Student: The target is the ATP synthase epsilon chain, sodium ion specific, from Thermosediminibacteraceae, and the binder is a nanobody. What makes this site a chemical problem?

Tutor: It mixes very different demands. Acidic and basic side chains stand close to aromatic and greasy ones, along strands whose backbone also offers hydrogen bonds. A binder has to pair the charges, cover the nonpolar surface and still let the backbones meet. A charge buried without a partner is costly, and so is a side chain too big for its space.

Student: Here are the two sequences, each numbered straight through from its first residue rather than by an antibody scheme.

Target: MTFRFIMFSPSGSVEHDVTKLILPGLEGDIGVLARHAPEIIALRAGRLKVLGNDFEEYYSVGTGLVKVLPRETTVITEYFKRDGA

Starting nanobody: QVQLVESGGGLVQAGDSLTLSCAASGRISSVYNMGWFRQHPGKEREFVASISLKSNTKYYADSVKGRFTISRDDVKNMVYLQMNSLKPEDTAVYYCAASDKNGDYDSASEYAYWGQGTQVTVSS

A model of the two together, with the target as the first chain:
Amino acid sequence: MTFRFIMFSPSGSVEHDVTKLILPGLEGDIGVLARHAPEIIALRAGRLKVLGNDFEEYYSVGTGLVKVLPRETTVITEYFKRDGA
Amino acid sequence: QVQLVESGGGLVQAGDSLTLSCAASGRISSVYNMGWFRQHPGKEREFVASISLKSNTKYYADSVKGRFTISRDDVKNMVYLQMNSLKPEDTAVYYCAASDKNGDYDSASEYAYWGQGTQVTVSS
Repeated sequence: MTFRFIMFSPSGSVEHDVTKLILPGLEGDIGVLARHAPEIIALRAGRLKVLGNDFEEYYSVGTGLVKVLPRETTVITEYFKRDGA
Repeated sequence: QVQLVESGGGLVQAGDSLTLSCAASGRISSVYNMGWFRQHPGKEREFVASISLKSNTKYYADSVKGRFTISRDDVKNMVYLQMNSLKPEDTAVYYCAASDKNGDYDSASEYAYWGQGTQVTVSS
């Protein structure tokens, strides 16, 4: 099951339908799947992992906030850059 | 070995919408990303939007966030840029580009194939 992933920084945005995120939360890495209960997560600088049906992508991210909804997760961060595929 | 042809440019008023199209032909199975760059008079090409043909991930420059949408039609080998809420600062030559490697999606130097460009002019 997929959910919408959107990430914003001052330089741009990323958008995709994904199956799982691993977020660098302040107190440790947090996994997000579809139908995850609503939650606000404080994001620490670190590595964000994005999984789809046939792909994995990795991003270096700055501090920020994550809004989790059952079918959509939005990340707002100071900075992001896609790590080598 | 990949050819790209843009269409859909023109003269519009601020606030209007416009859709650019990019037809791809040749060895399309080797393409990783397709995207759009634009060039303002006297400036270098700047990233606008791109889509991964492998993962369908969509990337946008901040200047077009919420106004432009990139999409593709795999059957027709087409990539589209839907441009809404156009502003005079969007005036530029828009280029379709394609990469044959999984490099930085927002760097023009990572794109090996380029179209001839289509002019978009937005009057206030």

Tutor: Everything here, structures and outcomes alike, is computed: we are discussing predicted changes in binding, and nobody has measured them.

In the starting model, CDR2 does much of the work. The binder's S55, T57 and Y59 reach the target's H16, F55, E57, V14, Y59 and R82. Binder K58, Y60 and D62 make backbone-to-backbone hydrogen bonds with target E15, S13 and S11. From CDR3, binder D104 forms a salt bridge with target K81, while N102, G103 and Y105 gather around target R82.

Student: Start with S55 in CDR2. Its backbone hydrogen-bonds to target H16, and it also touches F55 and hydrogen-bonds to E57. What does S55->M do?

Tutor: It is predicted to weaken binding greatly, so the starting design remains the running best. The model finds no arrangement it trusts, so there are no new contacts to read. Methionine is longer than serine and has no hydroxyl, which probably suits a spot beside an acid poorly.

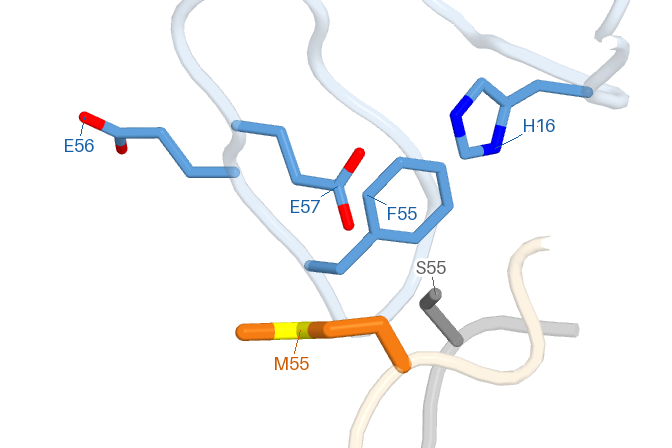
S55->M on the binder, with the old side chain in gray, the new one in orange, and target residues H16, F55, E56 and E57 in blue. Throughout, dashed lines are the polar contacts of just the one model drawn; a bond that most other predictions lack is treated as absent in the text.

Student: Next, a pair in CDR2: T57->V + Y59->A. T57 packs against target H16 and hydrogen-bonds to E57. Y59 packs on target V14 and Y59, and hydrogen-bonds to Y59 and R82.

Tutor: Together they are predicted to be damaging, though not among the largest losses, and the running best stays put. Again no reliable pose emerges. Valine gives up threonine's hydroxyl and alanine gives up the whole ring, so polar contacts are likely lost at both positions. The pair can't tell us which loss matters more.

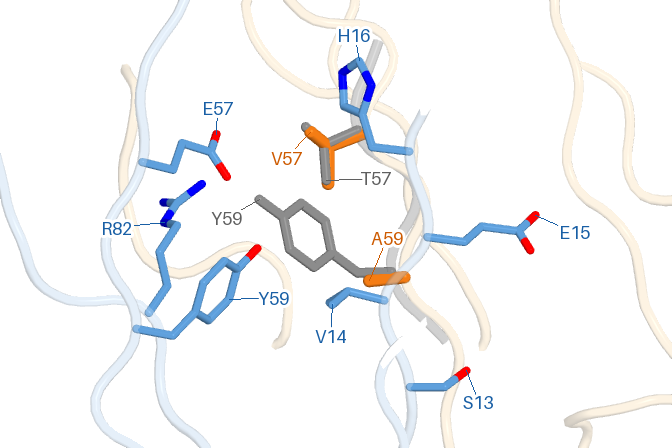
T57->V and Y59->A on the binder, near target residues S13, V14, E15, H16, E57, Y59 and R82.

Student: Then take position 57 alone. T57->Y keeps a hydroxyl but adds a large ring.

Tutor: This round is predicted to destabilize the complex severely, and the mutation is dropped. The model can't place the variant with confidence. Tyrosine's bulk is the likely difficulty: having a hydroxyl doesn't help if the side chain carrying it is too large for the space.

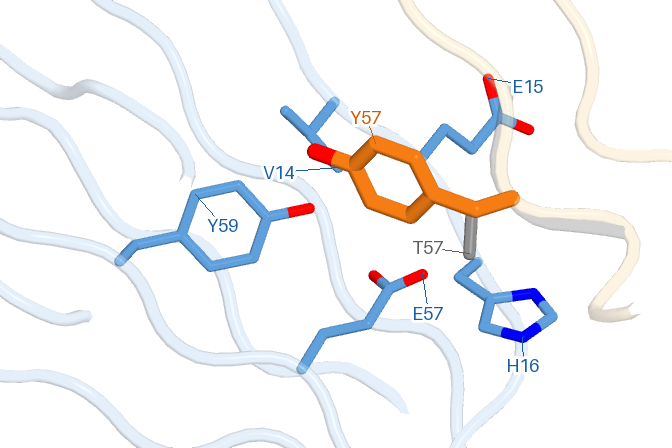
T57->Y laid onto the earlier design's pose, with target residues V14, E15, H16, E57 and Y59.

Student: And T57->I, which is closer to threonine in size but purely greasy?

Tutor: A large predicted loss of binding, so T57 stays. There is no dependable pose here either. Isoleucine can't hydrogen-bond to target E57 through its side chain, and that missing polarity probably contributes.

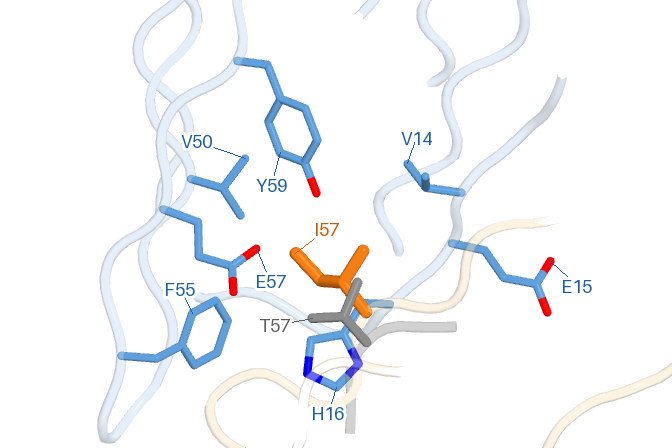
T57->I on the binder, near target residues V14, E15, H16, V50, F55, E57 and Y59.

Student: Move to CDR1. N33 comes only loosely near target R82. What about N33->D?

Tutor: It is predicted to strengthen binding by a large margin, and D33 is carried forward in the new running best. The aspartate forms a salt bridge with target R82, where asparagine had only a marginal contact. Binder N102 also comes to pack on target G84. Placing a negative charge beside an arginine is the likely source of the gain.

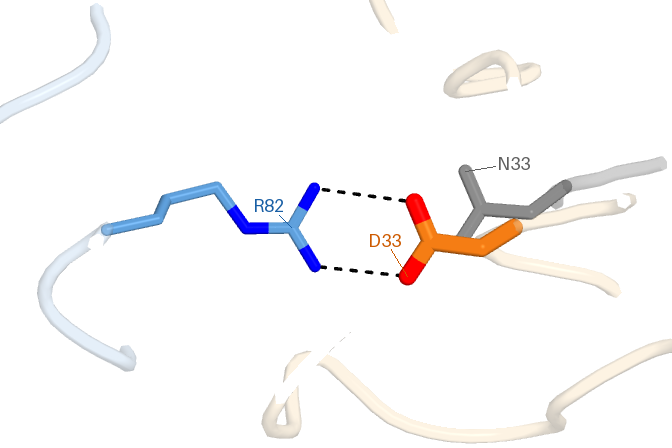
N33->D on the binder, facing target residue R82.

Student: With D33 in place, Y59->T tests the tyrosine by itself. Threonine keeps a hydroxyl but has no ring.

Tutor: The change is predicted to be highly damaging, and Y59 is kept. The binder shifts on the target, and T59 is left with only glancing contact with target S11, G12 and F80. Binder T57 now packs on target V14 and hydrogen-bonds to Y59, but loses H16 and E57. Binder Y32 gains a hydrogen bond to E57, while K58 loses its backbone pairing with E15. The likely lesson is that a small side chain can't replace the broad tyrosine ring.

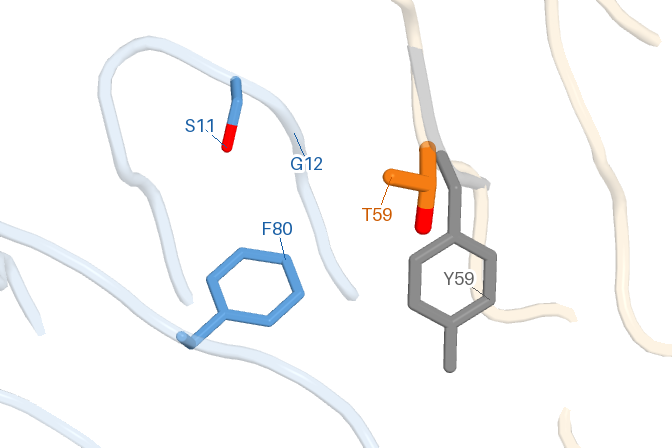
Y59->T on the binder, with the old binder laid onto the new pose and target residues S11, G12 and F80.

Student: Does a greasy replacement do better if a neighbor adds charge? The mutation is K58->R + Y59->L.

Tutor: The pair is predicted to weaken binding greatly, and neither change is kept. R58 retains the backbone pairing with target E15 and adds a salt bridge to it, and binder T57 gains a hydrogen bond to H16. L59 still packs on target V14, but the contacts with target Y59 and R82 are gone. The likely reading is that the new charge pair doesn't make up for the lost tyrosine contacts, although the two changes weren't separated.

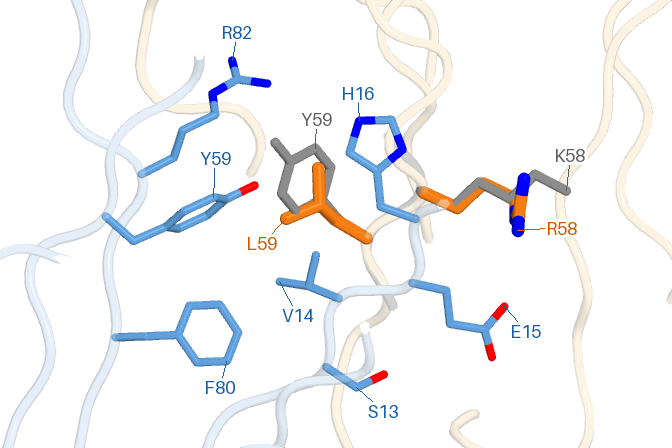
K58->R and Y59->L on the binder, near target residues S13, V14, E15, H16, Y59, F80 and R82.

Student: Now S52->L + S99->A. S52, in CDR2, only brushes target E57 and R82, and S99, in CDR3, has no lasting contact with the target.

Tutor: This pair is predicted to be advantageous, so L52 and A99 join D33 in the running best. L52 packs on both E57 and R82, while A99 still has no steady contact. Leucine probably helps by covering the carbon-rich parts of those two charged side chains. The contacts point to L52, but no variant isolates it from A99.

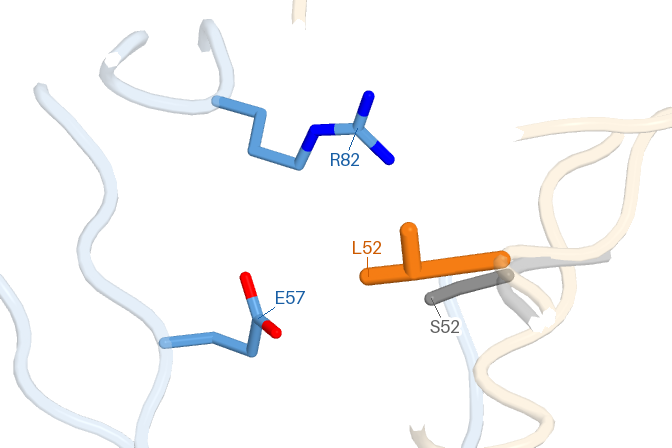
S52->L on the binder, near target residues E57 and R82.

Student: What if the acid moves from CDR1 to CDR3? That is D33->S + N102->D, where N102 currently hydrogen-bonds to target R82.

Tutor: The swap is predicted to weaken binding, so the running best is unchanged. D102 does form a salt bridge with target R82, but S33 has no steady contact. Binder Y32 gains a hydrogen bond to R82 and K54 packs on target D54. Against that, L52 loses its packing on E57 and R82, and G103 loses its backbone hydrogen bond to R82. An acid at 102 seems a poor substitute for one at 33, perhaps because the surrounding contacts suffer.

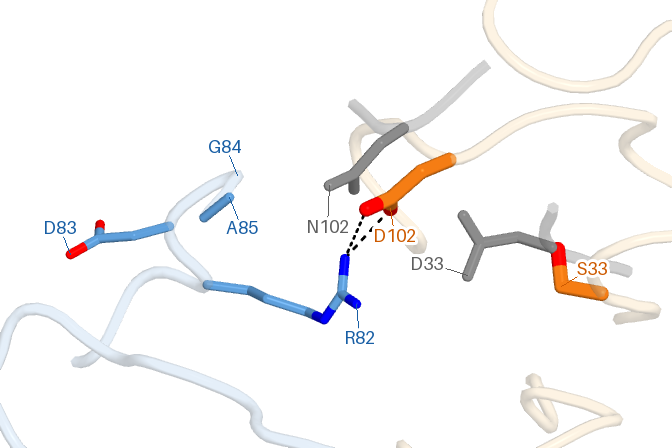
D33->S and N102->D on the binder, near target residues R82, D83, G84 and A85.

Student: K101, also in CDR3, has no steady contact with the target. What happens with K101->T?

Tutor: It is predicted to be tolerated, with binding about the same, and the running best keeps K101. T101 has no steady contact either. Removing a positive charge that pairs with nothing on the target would be expected to matter little.

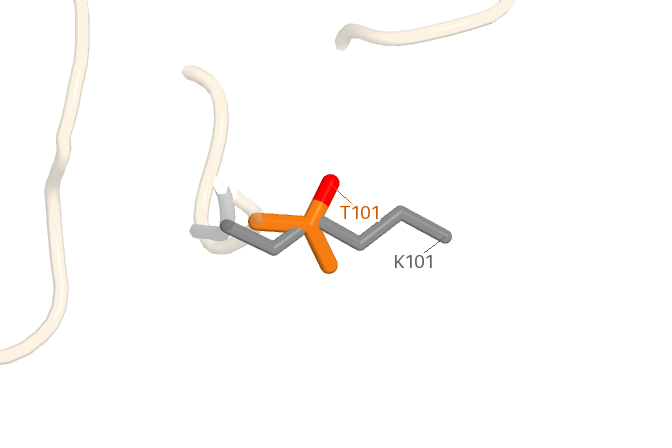
K101->T on the binder, with no target residue close enough to be drawn.

Student: And M34->V in CDR1, another position without steady target contact?

Tutor: Also predicted to be neutral, and M34 stays. Both side chains are nonpolar and neither touches the target steadily, which probably explains the lack of effect.

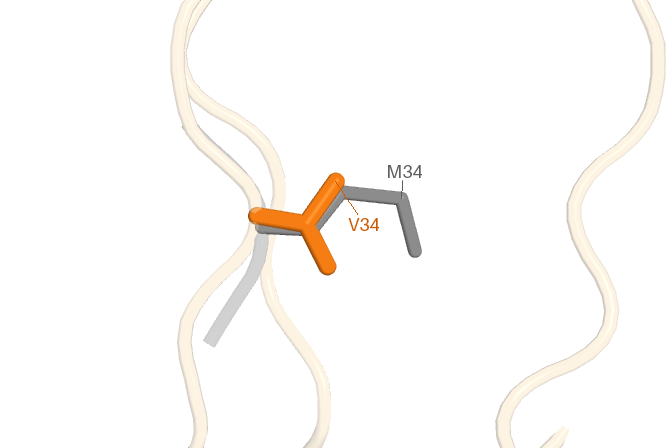
M34->V on the binder, with no target residue close enough to be drawn.

Student: Back to position 52. L52->Y would put an aromatic ring over target E57 and R82.

Tutor: That is predicted to destabilize the complex, and L52 is retained. Y52 packs on the same two target residues, so the listed contacts don't explain the loss. Tyrosine's greater size may fit less well, but that is only a possibility.

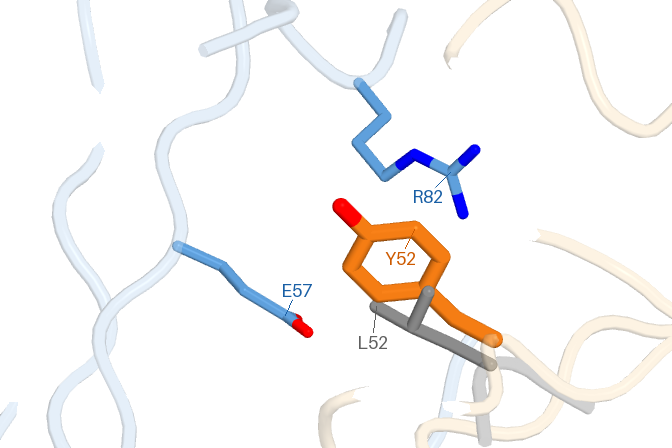
L52->Y on the binder, near target residues E57 and R82.

Student: Y105 in CDR3 packs on target R82. What does Y105->R do there?

Tutor: It is predicted to be severely damaging, so Y105 remains. The model gives no trustworthy pose. An arginine here would bring a second positive charge towards R82, so repulsion is a likely cause.

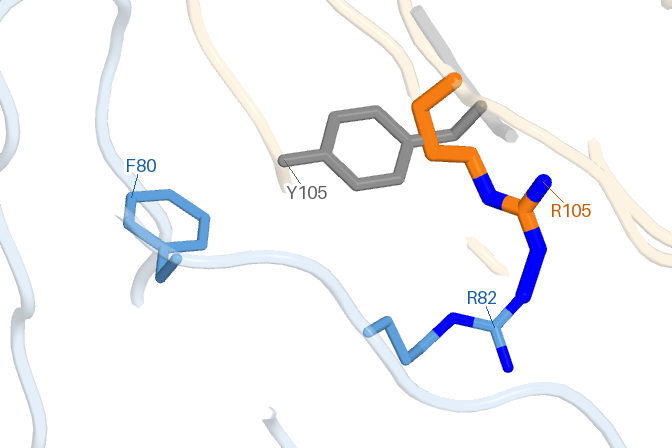
Y105->R on the binder, near target residues F80 and R82.

Student: Then S55->N + Y59->L, which keeps position 55 polar and makes 59 greasy.

Tutor: Binding is predicted to weaken greatly, and both original residues stay. No confident pose is available to show what either side chain does. Leucine lacks tyrosine's ring and hydroxyl, a likely handicap, but asparagine's share of the loss can't be separated.

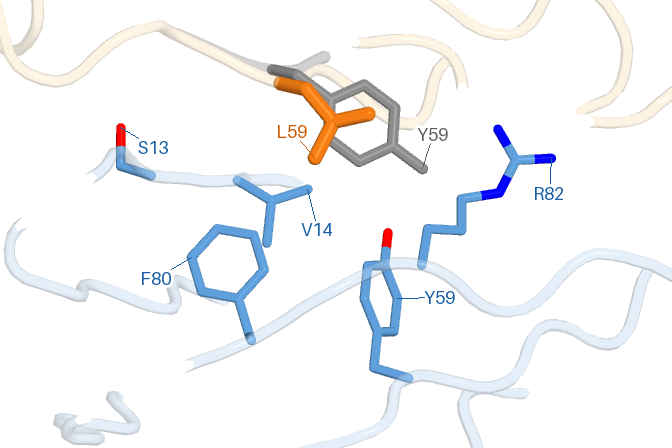
Y59->L on the binder, near target residues S13, V14, Y59, F80 and R82.

Student: N56, between S55 and T57, barely reaches target H16. How does N56->G fare?

Tutor: It is predicted to stabilize the complex, and G56 enters the running best alongside D33, L52 and A99. The contact with H16 is as slight as before, so the contacts don't account for the gain. Glycine's small size and flexibility may let the loop settle more easily, but that is a guess.

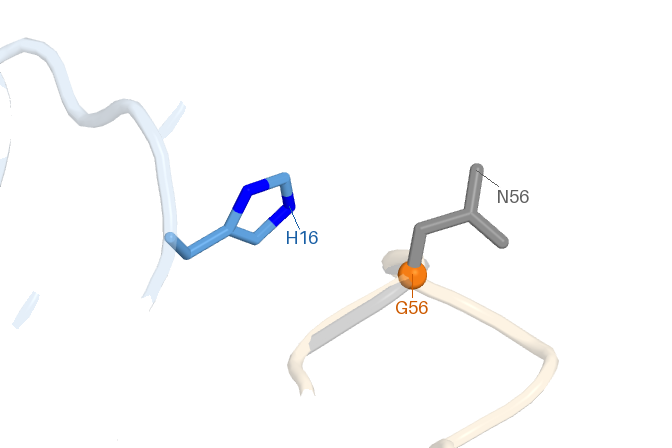
N56->G on the binder, near target residue H16.

Student: T57->S is the mildest change so far at 57: the hydroxyl stays and only a methyl group goes.

Tutor: Even so, it is predicted to weaken binding, and T57 is kept. S57 holds the hydrogen bond to target E57 but no longer packs on H16. The missing methyl probably matters, which suggests that threonine's hydroxyl isn't sufficient alone.

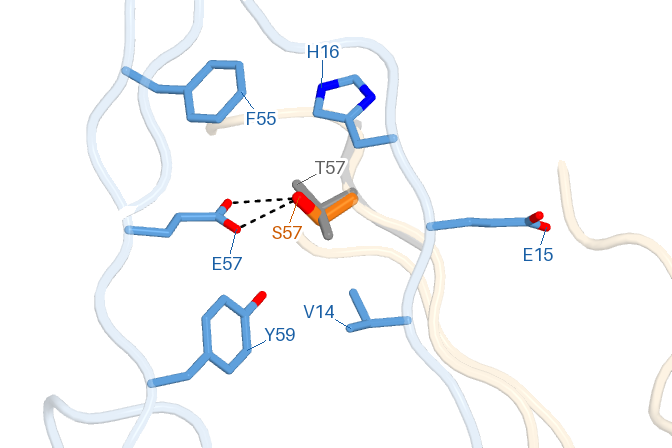
T57->S on the binder, near target residues V14, E15, H16, F55, E57 and Y59.

Student: In CDR3, G103 uses its backbone to hydrogen-bond to target R82. What about G103->F?

Tutor: The mutation is predicted to be highly damaging, so G103 stays. F103 packs on target G84, but the backbone hydrogen bond to R82 disappears. A bulky ring in place of glycine probably disturbs this close approach.

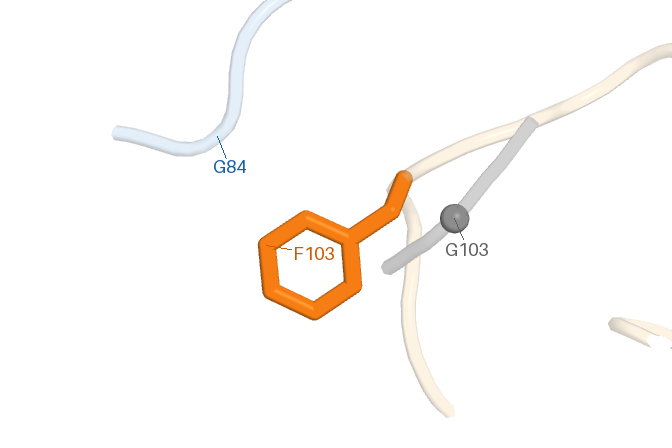
G103->F on the binder, near target residue G84.

Student: And S55->T + D104->G? The first adds a methyl group, and the second removes the acid that pairs with target K81.

Tutor: Together they are predicted to destabilize the complex severely, and the running best doesn't change. T55 keeps the contacts with H16, F55 and E57, and even adds packing on E57. G104 has no steady contact, so the salt bridge to K81 is lost, and L52 no longer packs on E57. The lost charge pair is a likely contributor, though the two changes were never tested apart.

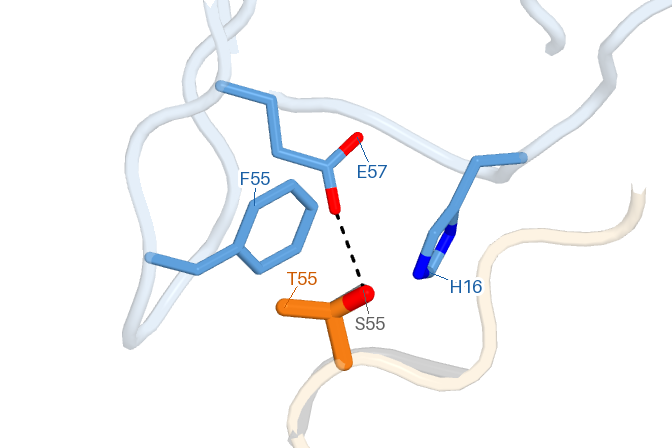
S55->T on the binder, near target residues H16, F55 and E57.

Student: Which design stands at the end, then?

Tutor: The one carrying N33->D, S52->L, S99->A and N56->G. It is predicted to bind far better than the start, with a confidently modelled interface.

Final nanobody: QVQLVESGGGLVQAGDSLTLSCAASGRISSVYDMGWFRQHPGKEREFVASILLKSGTKYYADSVKGRFTISRDDVKNMVYLQMNSLKPEDTAVYYCAAADKNGDYDSASEYAYWGQGTQVTVSS

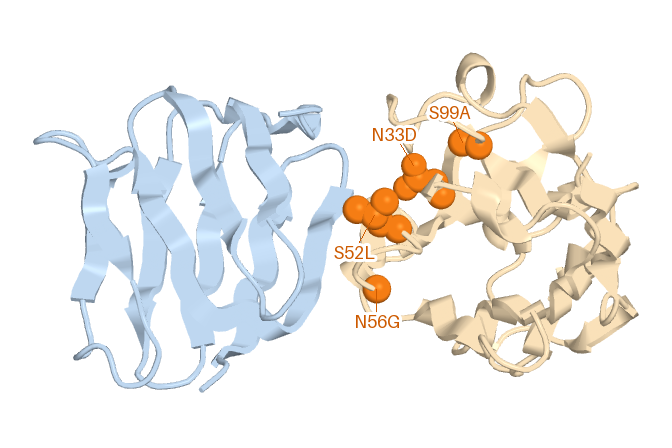
The whole final complex, with the target in pale blue, the binder in pale orange, and the side chains that differ from the start as orange spheres.

Student: So what does this target want from a binder?

Tutor: The predictions favor an acid at binder position 33, facing target R82. At 52 they favor leucine over tyrosine across E57 and R82, though leucine's gain over serine came together with S99->A. Glycine is favored at 56, for reasons the contacts don't show.

Position 57 is the most demanding. Threonine offers both a hydroxyl for E57 and a methyl for H16, and serine, isoleucine and tyrosine all do worse. Position 59 favors tyrosine, which packs and hydrogen-bonds at once. Threonine fails there alone, while alanine and leucine fail only in pairs with other changes.

Keep serine at 55: methionine is clearly unfavorable, while asparagine and threonine were tried only in losing pairs. In CDR3, keep G103 for its backbone contact and Y105 for its packing on R82. D104 is worth keeping for its salt bridge with K81, with the caution that its loss was never tested alone. The backbone pairing by K58, Y60 and D62 also looks worth preserving, though no round tests it directly.

What to avoid is bulk at 57 or 103, a positive charge at 105, and giving up the acid at 33 in exchange for one at 102. Positions 34 and 101, which don't touch the target steadily, tolerated the single changes tried.